A binder for this site on a bacterial heme-binding protein faced a mixed chemical problem. The surface is largely helical, with many glutamates set among leucines, isoleucines and alanines, and covering such nonpolar patches risks cutting nearby charges off from water without giving them a partner.

The target sequence was: MITMSQAQLLVSIALEIATKQNVAIAVSVCDGHGELVCFTKMDGCGLPSITLAQNKAYTSARERQPCGNLGTWARETGKDLGYWTDPKVTGFKGGLPIINNDDVIGGIGVSGLSEEEDEALAEEVLGLANIS

The starting binder, a nanobody (VHH), was: QVQLVESGGALVQPGGSLRLSCAASGFTTSASAMRWYRQAPGKEREWVAYITSIYGSISYEDSVKGRFTISRDDARNTVYLQMNSLKPEDTAVYYCAKRTLDDSGTITTSWGQGTQVTVSS

In silico complex, binder last:
Amino acid sequence: MITMSQAQLLVSIALEIATKQNVAIAVSVCDGHGELVCFTKMDGCGLPSITLAQNKAYTSARERQPCGNLGTWARETGKDLGYWTDPKVTGFKGGLPIINNDDVIGGIGVSGLSEEEDEALAEEVLGLANIS
Amino acid sequence: QVQLVESGGALVQPGGSLRLSCAASGFTTSASAMRWYRQAPGKEREWVAYITSIYGSISYEDSVKGRFTISRDDARNTVYLQMNSLKPEDTAVYYCAKRTLDDSGTITTSWGQGTQVTVSS
Repeated sequence: MITMSQAQLLVSIALEIATKQNVAIAVSVCDGHGELVCFTKMDGCGLPSITLAQNKAYTSARERQPCGNLGTWARETGKDLGYWTDPKVTGFKGGLPIINNDDVIGGIGVSGLSEEEDEALAEEVLGLANIS
Repeated sequence: QVQLVESGGALVQPGGSLRLSCAASGFTTSASAMRWYRQAPGKEREWVAYITSIYGSISYEDSVKGRFTISRDDARNTVYLQMNSLKPEDTAVYYCAKRTLDDSGTITTSWGQGTQVTVSS
């Protein structure tokens, strides 16, 4: 499982990148079960991003894959995410599993930018922290 | 000791193609998000494309979508930008870049020297 200190590092890196780019995000880190560990919303970030960042982290940890893959699946099959019967499941890009030694130890979710930018930021945070 | 060396810039006619290379040393390109930027004369440097490290997600600036392709060759530790259907507006110095986290937690950008692309008849 991800530690509080690891989650705080990931959040701090995301915030520094967003600050340097003069953008406002919400970023969430959960453990491998999808339970919240660390969350921050920057001033000026829209309210929907609060829930979306958390749901992206949750979905990615529990599905053990980027949550955007579920959105791709729905588009390709013509089905929808209601099949999960879980209102926290999201198919927006911007969430990634946090993996250590082939185990999902957590999830990270970013919201406030385009879907592609949210996911790229999340992936860059993981790469810079060298946790995965 | 991070070094990025761009190459492949040339003079080409409109509609032509070029492949730019960014040879990296001091790090592994598959472990870092890699970006291409360009800077036209008298303009600010603008983002063109990126490829992420872990999942290899790719994105492009709108004006180059469908014409440019970013890719990575892990065996050569090199990032490429394939540029097709070149227009005079693509004339610029092209740079590759990566971000680095230092020991103090500060994020900085490493740049190459750039390679000149000129699209003119």

All structures and changes in binding were computed, and none was checked by experiment. Residues are numbered sequentially along each chain, not by an antibody scheme. The starting nanobody could not be placed on the target with confidence.

In round 1, Ser53Gly/Ile54Arg in the binder's CDR2 loop was predicted to strengthen binding. A defined complex emerged, with both new residues making backbone hydrogen bonds to target Glu123 and Arg54 also hydrogen bonding to target Ser132. Glycine may have freed the loop to bend, and arginine suits an acidic surface, but their effects could not be separated. Both were carried forward.

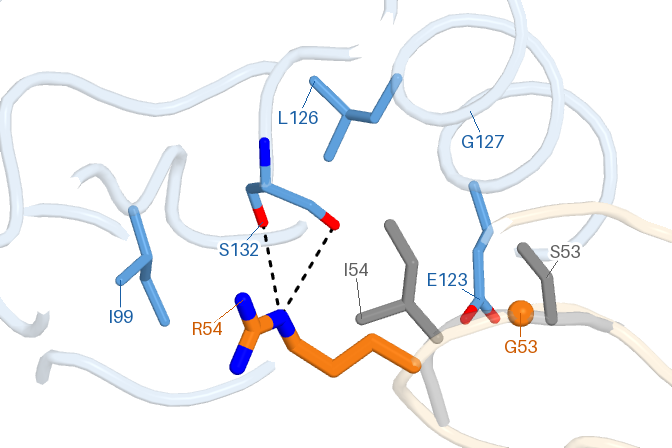
Binder Ser53Gly/Ile54Arg near target Glu123 and Ser132, with old side chains in gray, new ones in orange and target residues in blue. Throughout, dashed lines are the polar contacts of just the one model drawn; only those that persist from model to model count as bonds in the text.

Round 2 added Ser57Tyr in CDR2, which was predicted to be helpful. Serine had only grazed target Glu119 and Glu123, whereas tyrosine lay against target Glu116 and Ala120. The ring's broader coverage of the helix apparently outweighed the loss of the Gly53 backbone bond and of binder Arg99's packing against target Glu124. This became the best design so far.

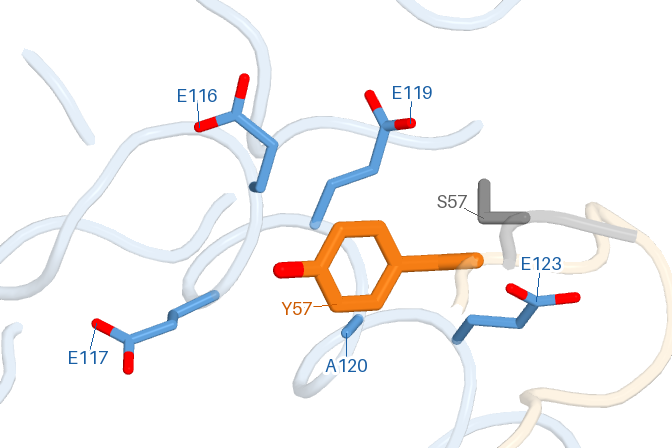
Binder Ser57Tyr beside target Glu116, Glu119, Ala120 and Glu123.

Tyr55Asn/Thr100Met, in round 3, was predicted to weaken binding greatly. In CDR2, Tyr55 had rested against target Pro66, Leu96 and Glu123, with a backbone hydrogen bond to that glutamate, while Thr100 in CDR3 had scarcely reached target Leu128. The variant had no reliable placement. Losing the ring seemed the likelier cause, though neither substitution was tested alone, and both were discarded.

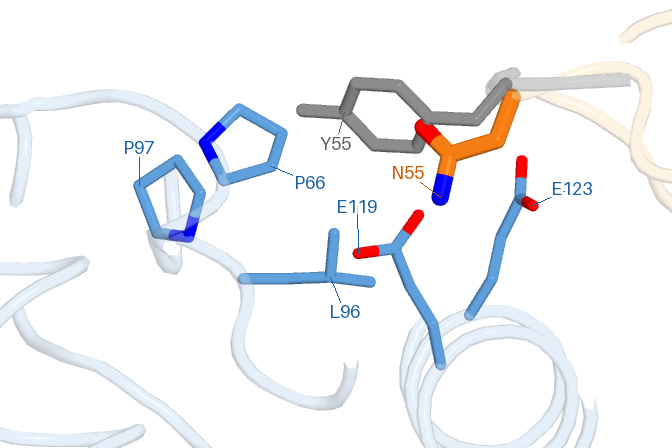
Binder Tyr55Asn, overlaid on the earlier pose, near target Pro66, Leu96 and Glu123.

Round 4 tried Ile107Phe in CDR3, and it was predicted to be very harmful. Isoleucine had nestled against target Glu16, Ile17 and Leu128 while forming backbone hydrogen bonds to target Glu16 and Lys20. With phenylalanine, no convincing complex formed. Those bonds held the loop close to the helix, perhaps leaving too little room for a ring. Ile107 stayed.

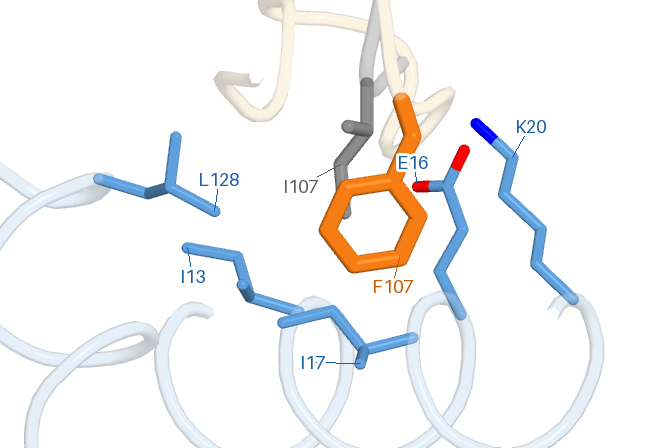
Binder Ile107Phe, superimposed on the earlier pose, among target Glu16, Ile17, Lys20 and Leu128.

In round 5, Ile107Tyr was predicted to weaken binding sharply. The hydroxyl offered a possible partner for target Glu16 or Lys20, yet the binder again lacked a settled position. This suggested that the ring's bulk mattered more than its polarity, and the substitution was dropped.

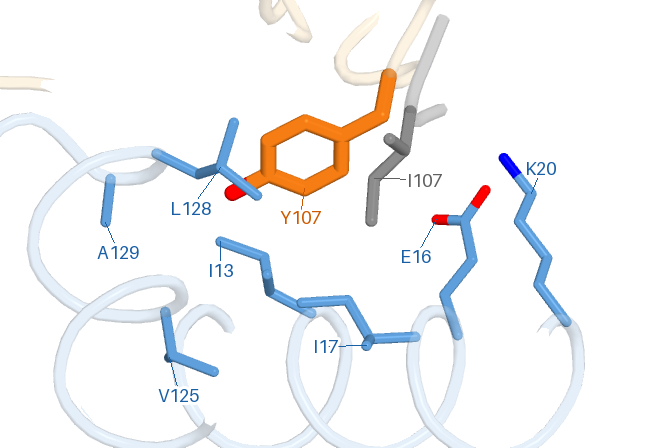
Binder Ile107Tyr, laid over the earlier pose, with target Ile13, Glu16, Ile17 and Lys20.

Round 6 tested Tyr55Arg, which was predicted to be severely harmful. A positive charge might have seemed a match for target Glu123, but the tyrosine had also covered nonpolar target Pro66 and Leu96. A flexible, charged side chain was probably a poor replacement there. No dependable complex remained, and Tyr55 was kept.

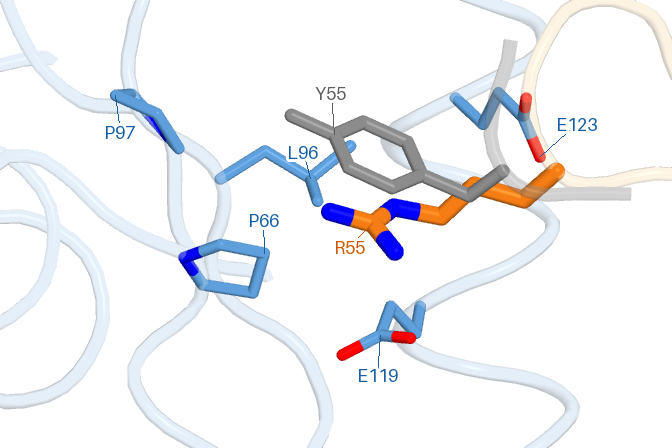
Binder Tyr55Arg next to target Pro66, Leu96, Glu119 and Glu123.

Arg54Tyr, in round 7, was predicted to weaken binding greatly. In the best design so far, Arg54 engaged target Glu123 through a backbone hydrogen bond, which tyrosine could in principle have kept. That contact therefore did not explain why the binder's placement became uncertain, although losing a positive charge near the glutamates may have contributed. Arginine was retained.

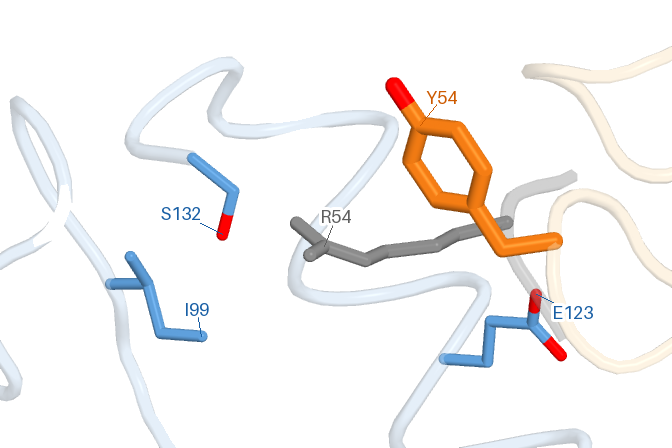
Binder Arg54Tyr with target Ile99, Glu123 and Ser132.

Round 8 brought Ala33Arg/Tyr55Arg, a pair predicted to be very harmful. The small Ala33 in CDR1 had sat against target Glu124, and Tyr55 against the patch around target Leu96. The variant gave no trustworthy complex and was set aside. Since Tyr55Arg had done the same alone, little could be learned about arginine at position 33.

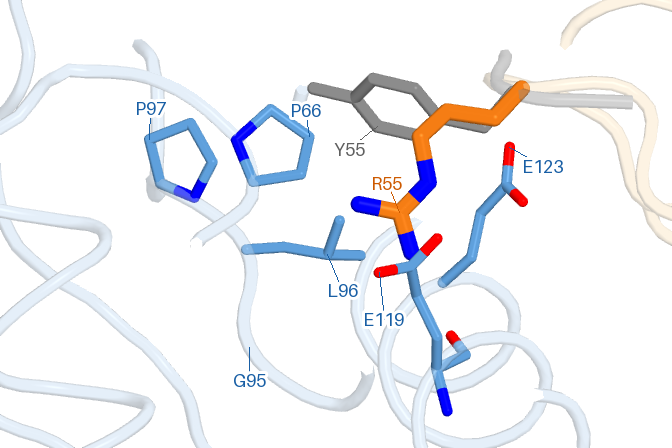
Binder Tyr55Arg, overlaid on the earlier pose, beside target Pro66, Leu96 and Glu123.

In round 9, the reversion Arg54Ile was predicted to weaken binding drastically. The arrangement containing the backbone bond to target Glu123 could no longer be modelled confidently, so Gly53 and Tyr57 were not enough to sustain it. As with tyrosine, removing the charge was a plausible cause. The reversion was rejected.

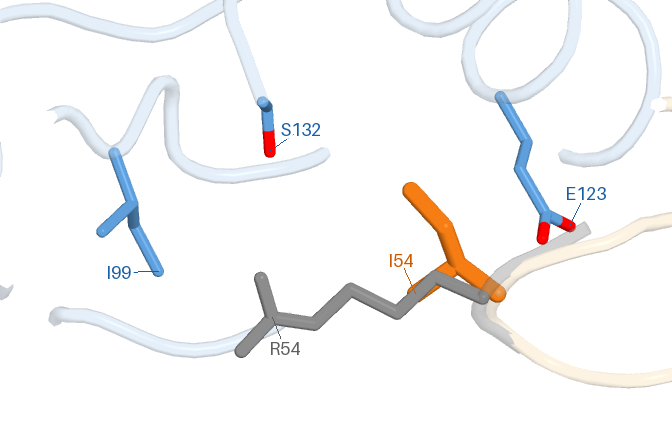
Binder Arg54Ile near target Ile99, Glu123 and Ser132.

Round 10 combined Arg54Ile/Tyr57Ile and was predicted to be harmful, though less so than Arg54Ile alone. Here a complex persisted. Ile54 kept the backbone bond to target Glu123, and Ile57 touched target Glu119 and Ala120 instead of Glu116 and Ala120. Binder Arg99 gained a hydrogen bond to target Gln21, and binder Ile107 reached target Ile13. Arginine at 54 thus appeared favored but not indispensable, and the contacts left unclear why Ile57 softened its loss. Neither substitution was kept.

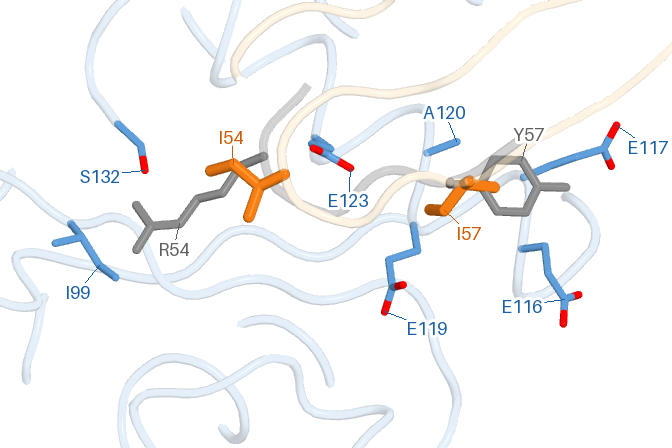
Binder Arg54Ile/Tyr57Ile along target Glu116, Glu119, Ala120 and Glu123.

Gly53Ser/Arg54Ile, in round 11, was predicted to weaken binding greatly. Gly53 had only brushed target Glu123, while Arg54 had held the backbone bond to it. Restoring the starting residues left the binder without a clear position, despite Tyr57. Arg54Ile alone had been similarly damaging, so the value of glycine remained unresolved. The best design so far was unchanged.

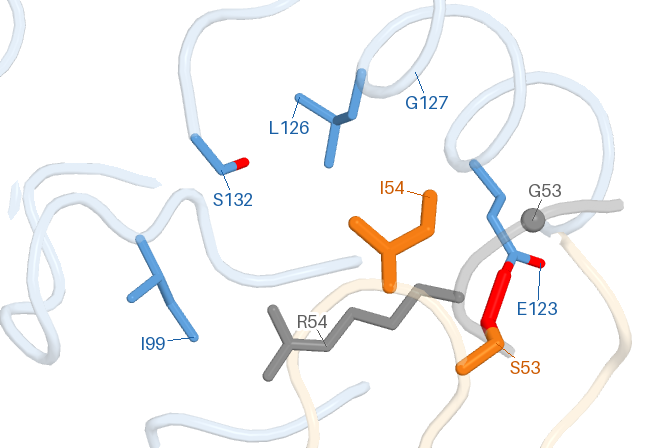
Binder Gly53Ser/Arg54Ile beside target Glu123, Leu126, Gly127 and Ser132.

In round 12, Arg99Tyr in CDR3 was predicted to strengthen binding. Arginine had formed a salt bridge with target Glu124, whereas tyrosine fitted against target Ile17, Lys20, Glu124 and Leu128. Binder Ile107 shifted its packing from target Ile17 and Leu128 to Ile13 and Lys20, and binder Thr52 stopped packing against target Glu123. Filling this partly nonpolar space between helices was probably worth more than the salt bridge, especially as binder Arg35 also paired with Glu124. Tyr99 was carried forward.

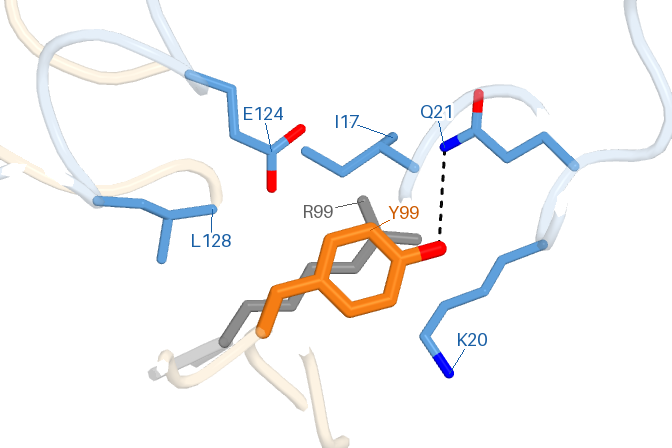
Binder Arg99Tyr among target Ile17, Lys20, Gln21, Glu124 and Leu128.

Round 13 made Arg35Lys in CDR1, which was predicted to be harmless but to bring no clear gain. Lysine preserved the salt bridge to target Glu124, while binder Thr52 regained its packing and Gly53 its backbone bond with target Glu123. Positive charge seemed to matter more than which residue supplied it. Arg35 remained.

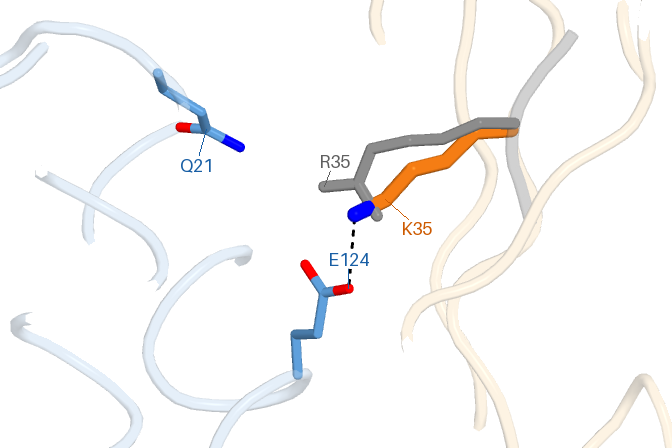
Binder Arg35Lys facing target Gln21 and Glu124.

In round 14, Ile107Asp was predicted to weaken binding severely. Isoleucine had been lying against target Ile13, Glu16 and Lys20, with backbone hydrogen bonds to Glu16 and Lys20. With aspartate, the binder could not be positioned reliably. Its negative charge was probably repelled by target Glu16, and it offered little nonpolar surface for packing. The best design so far kept Ile107.

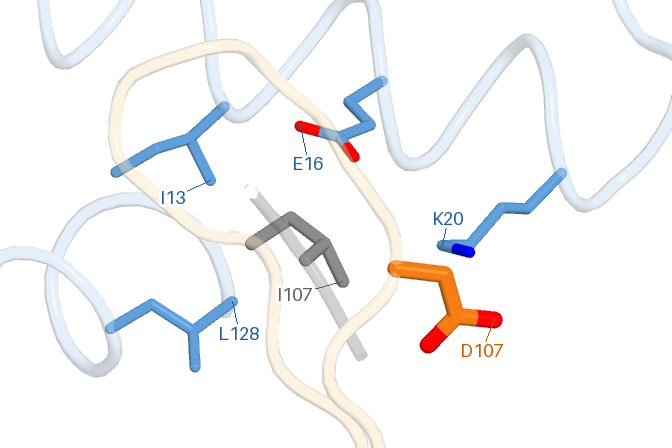
Binder Ile107Asp, superimposed on the earlier pose, near target Ile13, Glu16, Lys20 and Leu128.

Tyr55Phe/Ile107Thr, in round 15, was predicted to be helpful. Phe55 lay against target Leu96, Glu119 and Glu123, giving up the tyrosine's backbone bond and its contact with target Pro66. Thr107 no longer packed against target Ile13, but kept the packing and backbone bonds with target Glu16 and Lys20 and added a hydrogen bond to Glu16. Elsewhere, binder Arg54 gained a salt bridge to target Glu123, while Tyr57 lost its packing against target Ala120, as did Tyr99 against target Leu128. Threonine plausibly offered isoleucine's branched shape plus a useful hydroxyl, but neither substitution could be credited alone. Both were kept.

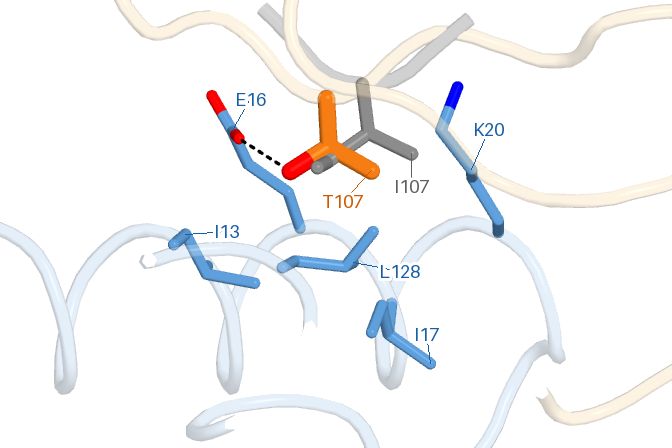
Binder Ile107Thr against target Ile13, Glu16, Ile17 and Lys20.

The best design overall carried Ser53Gly/Ile54Arg/Tyr55Phe/Ser57Tyr/Arg99Tyr/Ile107Thr. It had a confidently modelled interface and was predicted to bind far better than the starting nanobody.

Its sequence was: QVQLVESGGALVQPGGSLRLSCAASGFTTSASAMRWYRQAPGKEREWVAYITGRFGYISYEDSVKGRFTISRDDARNTVYLQMNSLKPEDTAVYYCAKYTLDDSGTTTTSWGQGTQVTVSS

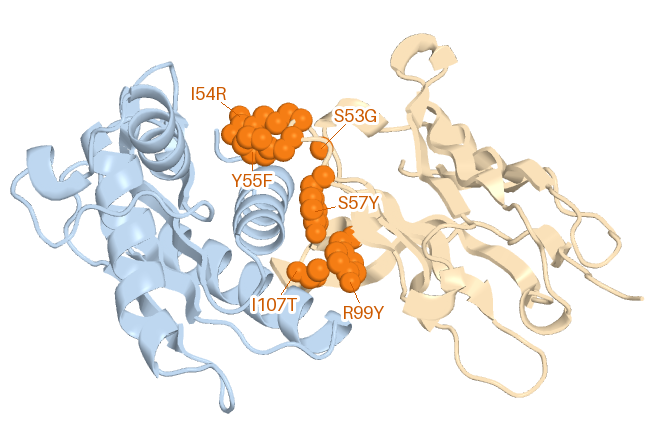
The whole final complex, with the target in pale blue, the binder in pale orange and side chains that differ from the start as orange spheres.

For this target, the predictions favored aromatic rings for packing, with positive charges placed at particular glutamates. On the binder, that meant a ring at 55 over target Leu96, tyrosine at 57 along target Glu116 and Glu117, and tyrosine at 99 against target Ile17 and Lys20, hydrogen bonded to Gln21. Arginine at 54 paired with target Glu123, and either arginine or lysine at 35 with target Glu124. Position 107 suited a compact, uncharged, beta-branched residue that kept the backbone bonds to target Glu16 and Lys20. Binder Ala33, Thr52 and Leu101 supplied further packing, though their preferences were never isolated. The predictions disfavored arginine at 55, isoleucine or tyrosine at 54, and either a bulky ring or a negative charge at 107.